The target was 3-hydroxyacyl-ACP dehydratase from a Bacteroidota bacterium, an enzyme of fatty acid synthesis. The site combined a stretch of strand, the acidic end of a helix and the loop that follows it.

Target sequence: MKRISNPKINNEKMLIKGFYKIQKIRSHDSRISASIRLNPDHEVYKGHFPGQPVVPGVIQLQIVKEILEESLGQELHMGKVSSAKYLKIITPEKSGKLQITIDYQKTDEDAYKVNAIIGSGETIFTKVKMILK

The starting binder was a nanobody: QVQLQESGGGLVQAGGSLRLSCAKSGREIVVRYMGWFRQAPGKEREFVAAIRLLRGETNYADSVKGRFTILRDKGMNTAYLQMNSLEPEDTAVYYCAAAQVGLRSEGDVDFWGQGTQVTVSS

Modelled complex:
């Protein structure tokens, strides 16, 4: 039987495994605040980029999705990404702890409109608008 | 902030069954695991079972595998411990536990219930 894999889906799951740990999630009135710790020794950084570890943008989106899934108790799938603004590079050495804020709304079509901010202290690294369903 | 309330304990004859329930309430904090520990008289509190609320993965102490089943409701607010084939050695106070990161030992527990007595008579 041929190995069944969607390289994109498998890469996302393999890349995220062991990439970070959720330290805490709080939820109030459709706003989620989470803290996470990055694993600076993750194998992704060997290729992204040698000598200069940088958190890939696709992994940032996956982290937002996983935090919302934990908060809702519901598995979700990536839909449209309306906007992803990568304002500053995230390096695990300088930014090993991140704060993620998610505001979401359930739509009439059984999907969620998501606005997320990834930061540390007063620094904002990334702003995302996307649909998860 | 998270409060856990157990129910369903009581007296049962050996070979019998009981179902424990634990209702989670409170604000803000998202717990990711719920589970059960137990403490027999004169013994240390020991892990019994845990479930990850999002995906339902379970883990059991060796002493209860095959006899106990941990379950959760879809709303992720209640965990159940179905206890079958009970023996006198299962007599203990059973504590509901909830955790944010993982649930394998007492050190992982963020929130405890008050406990419910289970007594198995021969």
């Amino acid at each position: 039987m041929k190995r069944i894999s969607n390289p994109k889906i498998n890469n996302e799951k393999m890349l995220i495994k062991g990439f970070y740990k959720i330290q805490k999630i709080r939820s109030h009135d459709s706003r989620i605040s989470a803290s996470i710790r990055l694993n600076p020794d993750h194998e992704v950084y060997k290729g992204h980029f040698p000598g200069q570890p940088v958190v890939p943008g696709v992994i940032q989106l996956q982290i937002v999705k996983e935090i919302l899934e934990e908060s809702l108790g519901q598995e979700l799938h990536m839909g449209k990404v309306s906007s992803a603004k990568y304002l500053k590079i995230i390096t695990p050495e300088k930014s090993g702890k991140l704060q993620i804020t998610i505001d979401y709304q359930k739509t009439d079509e059984d999907a969620y409109k998501v606005n997320a901010i990834i930061g540390s202290g007063e620094t904002i690294f990334t702003k995302v608008k996307m649909i998860l369903k | 902030q998270v409060q856990l309330q157990e129910s369903g304990g009581g007296l049962v004859q050996a070979g019998g069954s009981l179902r424990l329930s634990c209702a989670k309430s409170g604000r803000e904090i998202v717990v990711r695991y719920m589970g059960w520990f137990r403490q027999a008289p004169g013994k240390e509190r020991e892990f019994v079972a845990a479930i990850r609320l999002l995906r339902g993965e379970t883990n059991y102490a060796d002493s209860v595998k095959g006899r106990f089943t941990i379950l959760r409701d879809k709303g992720m607010n209640t965990a159940y411990l179905q206890m079958n084939s009970l023996e006198p050695e299962d007599t203990a106070v059973y504590y509901c536990a909830a955790a944010q990161v993982g649930l394998r030992s007492e050190g992982d527990v963020d929130f405890w219930g008050q406990g419910t007595q289970v007594t198995v008579s021969s």

All structures and binding effects here were computed, and would need experiments to confirm them. Residues are numbered sequentially along each chain, without an antibody scheme.

In the starting model, the binder's CDR1 lay along the target strand, with backbone hydrogen bonds from Glu28 to target Ser27 and from Val30 to target Ile25. Binder Arg32 and Arg52 formed salt bridges with Glu70 on the target helix, while binder Leu54 and Arg55 met the helix end and loop. Each step edited the best design so far, called the reference.

The first step, V30F, was far inferior to the starting design by the score. Besides its backbone bond, Val30 had rested against target Ile25 and Ser71. With phenylalanine, the binder could not be placed reliably, perhaps because the ring was too large for the space between strand and helix.

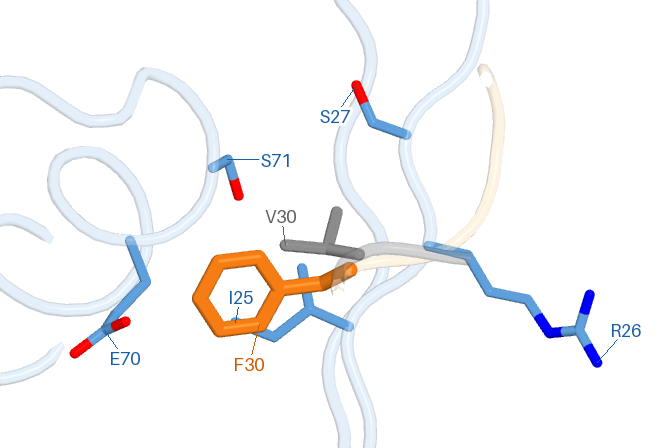
V30F laid onto the reference pose, with the old side chain gray, the new one orange and target residues, including Ile25 and Ser71, blue. Only one of the repeated predictions is pictured each time, with dashes for its possible hydrogen bonds; only those that persist from model to model count as bonds in the text.

R55A, in CDR2, also scored as far inferior. Arginine had formed salt bridges with target Glu69 and Glu75, and the alanine variant had no dependable pose. A methyl group probably offered too little to this part of the surface.

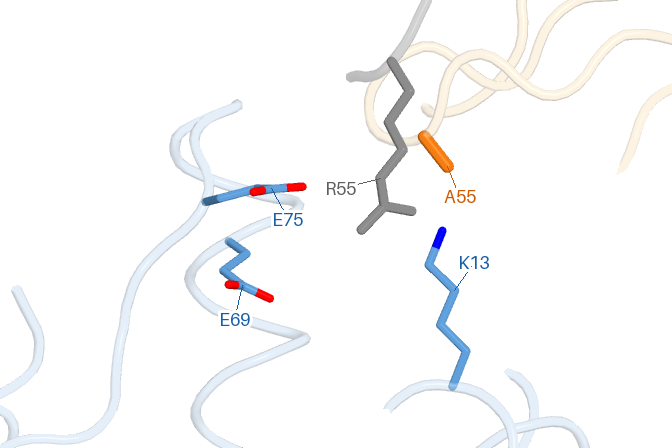
R55A beside target Lys13, Glu69 and Glu75.

Next door, L54F was superior by the score and became the reference. Leucine had lain against target Glu69, Glu70, Gly73 and Gln74; phenylalanine kept those contacts and reached Glu75 too. A broad, flat ring plausibly covered the junction of helix and loop better. The gain came although binder Val30 lost its packing with target Ser71, and binder Arg32 its packing with target Glu70.

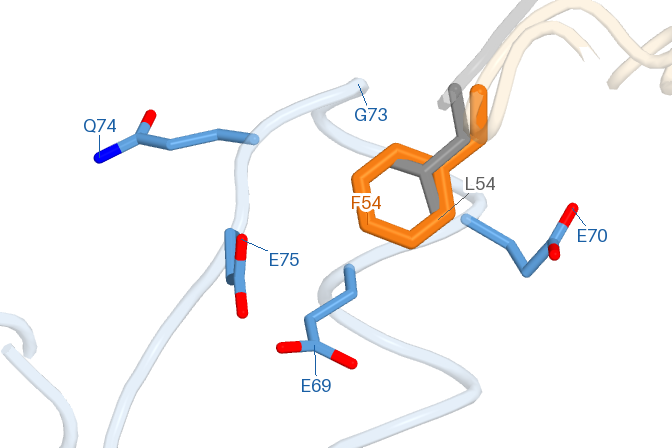
L54F with target Glu69, Glu70, Gly73, Gln74 and Glu75.

At the same position, F54K proved far inferior to the new reference. Where the ring had spanned helix and loop, lysine yielded no convincing complex. Despite the target glutamates nearby, a positive charge was apparently no substitute for nonpolar packing.

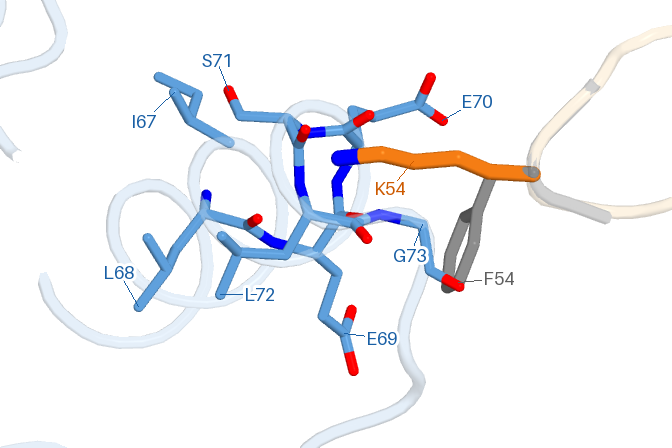
F54K overlaid on the reference pose, with target residues Ile67 through Gly73.

The score put R32A, in CDR1, far below the reference. Arg32 had leaned on target Ile22 and paired with target Glu70, linking strand and helix. Alanine has neither that reach nor that charge, which may explain why no reliable pose emerged.

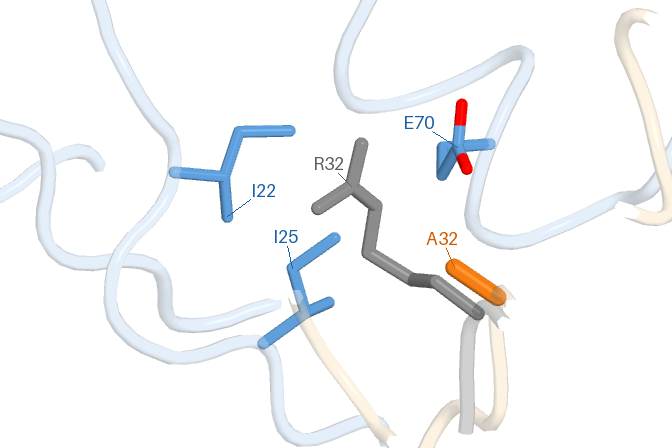
R32A near target Ile22, Ile25 and Glu70.

E28Q was inferior by the score. In the reference, binder Glu28 had a hydrogen bond to target His28 as well as its backbone bond to Ser27. Glutamine kept only the backbone bond, suggesting that a neutral amide was a poorer partner for the histidine than a carboxylate.

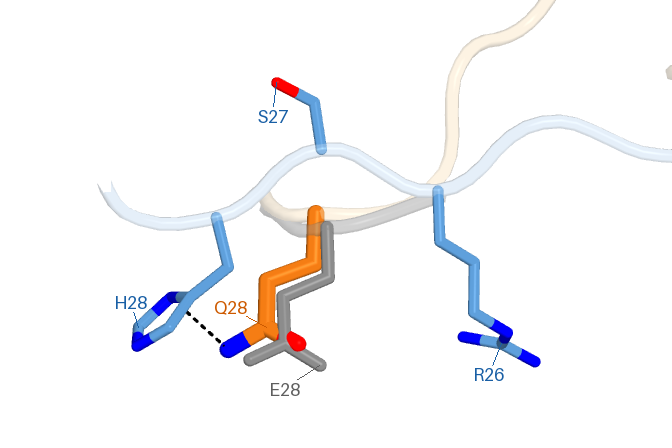
E28Q alongside target Arg26, Ser27 and His28.

Back in CDR2, F54M came out far inferior. The ring's contacts from target Glu69 to Glu75 gave way to an uncertain placement of the binder. Methionine is nonpolar but, like lysine, unbranched and flexible, so the position seemed to need the firmer bulk of leucine or phenylalanine.

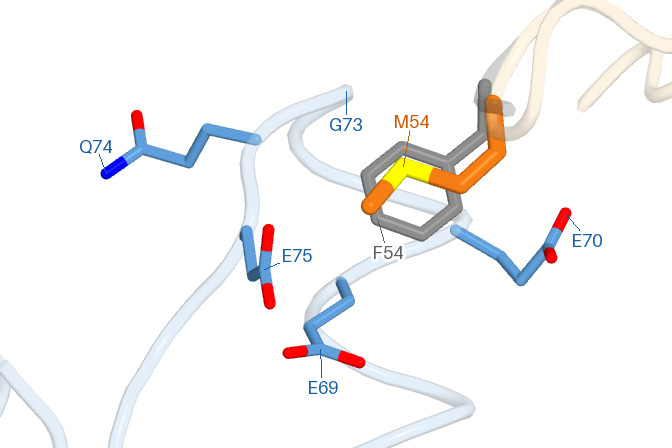
F54M against target Glu69, Glu70 and Gly73 through Glu75.

With E28S, the design was inferior by the score. Serine preserved the backbone bond to target Ser27 and found a hydrogen bond to target Arg26, but lost the one to His28. Both replacements for Glu28 had given up that bond and the negative charge, and either loss could have mattered.

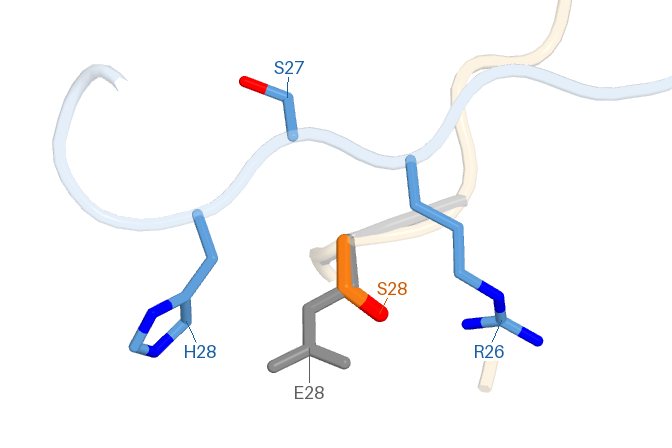
E28S with target Arg26, Ser27 and His28.

The neighboring edit I29E was far inferior. Ile29 had only grazed target Ile25 and Arg26, yet glutamate left the binder without a credible pose. Such light contacts do not explain so large a drop; the isoleucine may have helped shape CDR1.

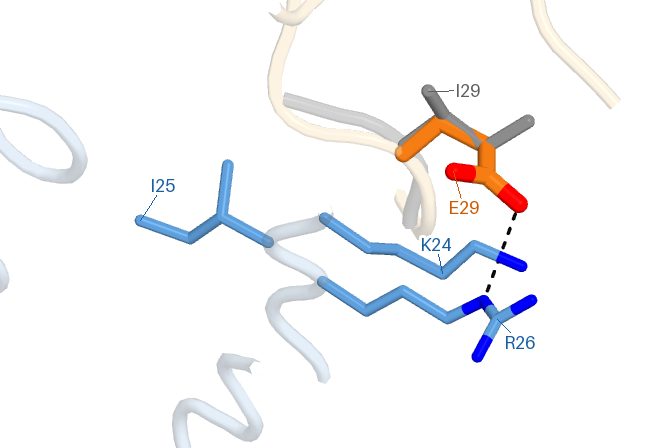
I29E next to target Lys24, Ile25 and Arg26.

By the score, R32P was far inferior as well. Proline merely brushed target Glu70, with none of arginine's salt bridge or its packing on target Ile22. Binder Val30 also lost a contact it had been making with target Arg26, possibly because proline constrained the loop.

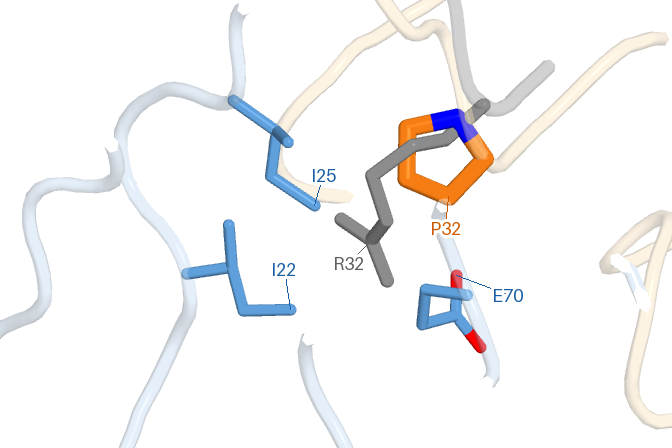
R32P beside target Ile22, Ile25 and Glu70.

Reversing the charge with R32D gave another far inferior design. A short acid replaced the arginine that had paired with target Glu70, and no trustworthy complex resulted. Repulsion may have contributed, though the alanine and proline results suggested that losing arginine was damaging enough.

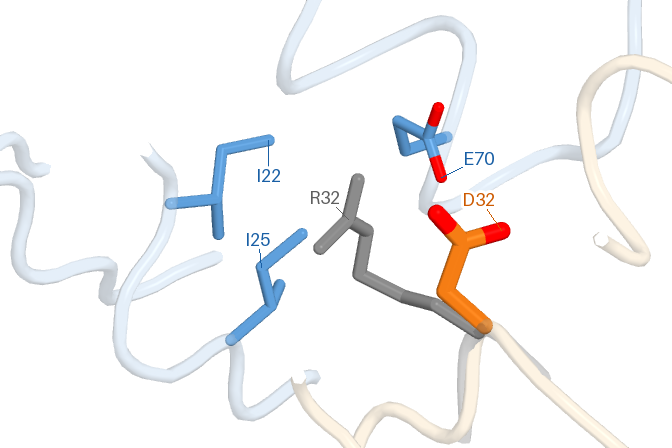
R32D laid onto the reference pose near target Ile22, Ile25 and Glu70.

R55Y was superior by the score, making L54F+R55Y the reference. Before this edit, Arg55 had a salt bridge with target Glu75 but sat close to the like charge of target Lys13. Tyrosine instead packed against target Lys13, Leu15 and Glu70, probably relieving repulsion while supplying a broad contact surface.

The binder also shifted. Its Val30 regained target Ser71 and its Arg32 again packed against target Glu70, while CDR1 lost its backbone bonds to target Ile25 and Ser27, along with Val30's contact with target Arg26.

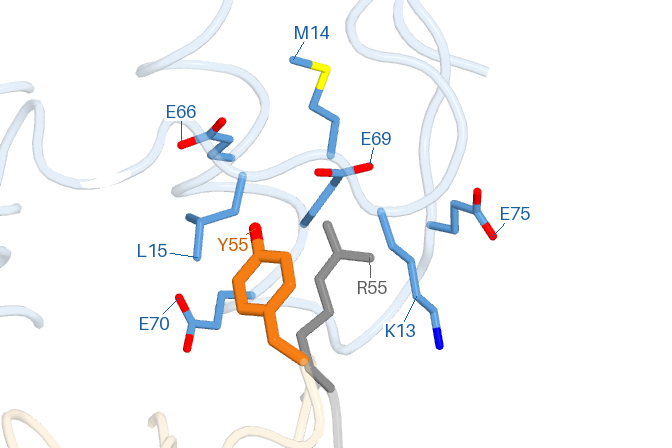
R55Y among target residues including Lys13, Leu15, Glu70 and Glu75.

Against this reference, R52V in CDR2 scored as inferior. Arginine's salt bridge to target Glu70 disappeared, and valine made no lasting contact. The pose moved, restoring the CDR1 backbone bonds but costing binder Arg32 its packing on Glu70. The recovered strand pairing apparently could not offset a looser hold on that glutamate.

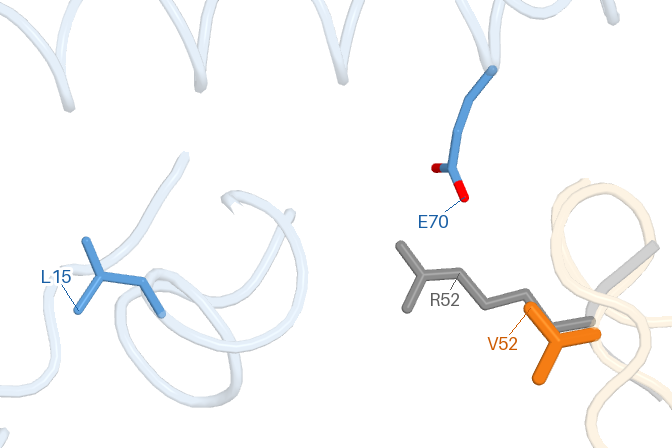
R52V with target Leu15 and Glu70.

V30P was far inferior by the score. Valine had nestled against target Ile25 and Ser71, whereas the proline variant could not be positioned with confidence. Proline restricts the backbone and lacks an amide hydrogen, but this reference already lacked the backbone bond to Ile25, so altered loop shape or packing seemed the likelier cause.

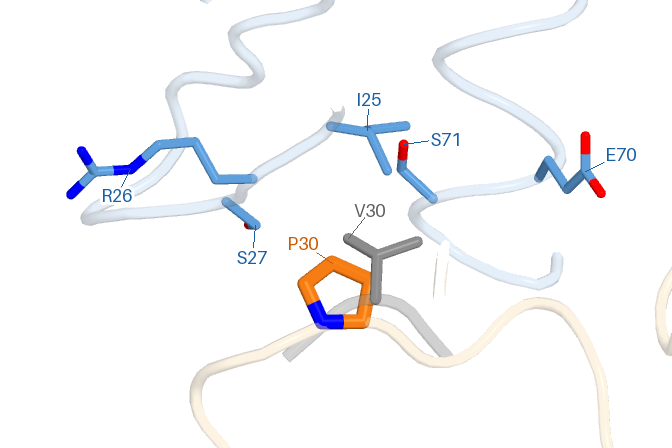
V30P overlaid on the reference pose, with target Ile25, Arg26, Ser27, Glu70 and Ser71.

In CDR3, V101A was superior by the score and was carried forward. Alanine touched target Gln23 just as valine had, but the pose shifted: binder Gln100 now lay against target Lys24, and binder Glu28 and Val30 recovered their backbone bonds to the strand. The smaller side chain may have given the binder room to settle there.

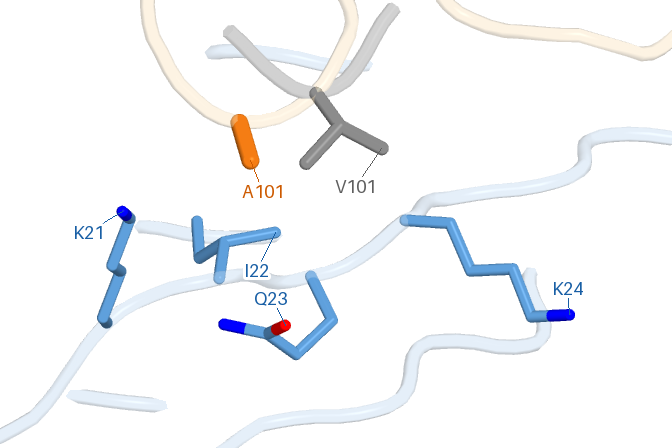
V101A beside target Lys21, Ile22, Gln23 and Lys24.

Y55Q scored as far inferior to that reference. Glutamine exchanged tyrosine's packing on target Glu70 for a hydrogen bond to the same residue, and binder Arg52 lost its salt bridge there. The ring may have supported an arrangement around Glu70 that a flexible amide disturbed.

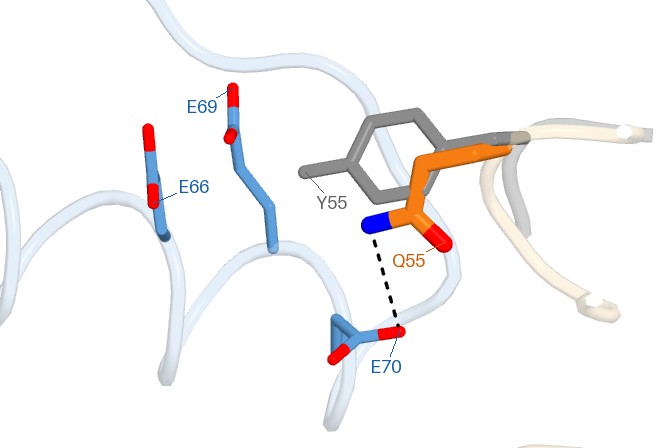
Y55Q near target Glu66, Glu69 and Glu70.

The best design overall was L54F+R55Y+V101A, far superior to the start by the score and with a confidently predicted interface.

Final sequence: QVQLQESGGGLVQAGGSLRLSCAKSGREIVVRYMGWFRQAPGKEREFVAAIRLFYGETNYADSVKGRFTILRDKGMNTAYLQMNSLEPEDTAVYYCAAAQAGLRSEGDVDFWGQGTQVTVSS

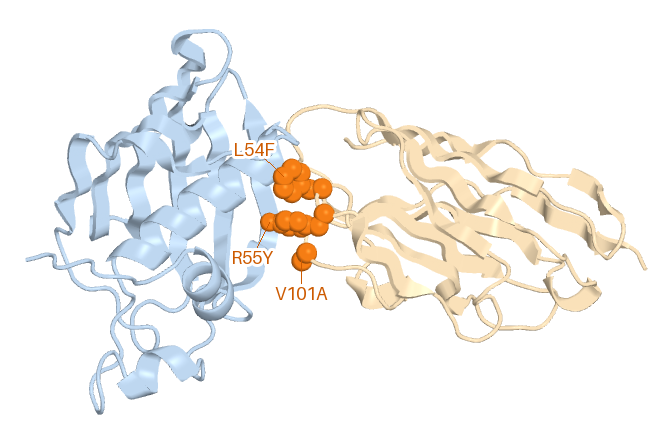
The whole final complex, with the target pale blue, the binder pale orange and the side chains changed by L54F+R55Y+V101A as orange spheres.

The predictions favored a binder that surrounded target Glu70, with salt bridges from Arg32 and Arg52 and aromatic packing from Phe54 and Tyr55. Phe54 also covered the target loop, where framework Met76 touched target Gly73, although no edit tested that methionine. Along the target strand, they favored a compact valine at binder position 30 and a glutamate at 28, which in the final model engaged target Arg26 and His28; both also bonded to the strand's backbone. Isoleucine was preferred at binder position 29, and a small alanine at 101.

The changes to avoid were removing the arginine at binder position 32 or 52, a bulky ring or proline at 30, an acid at 29, neutral polar replacements at 28, flexible unbranched chains at 54, and alanine or glutamine at 55. Acidic as the helix end was, it did not reward positive charge everywhere: at binder positions 54 and 55, the predictions preferred aromatic rings.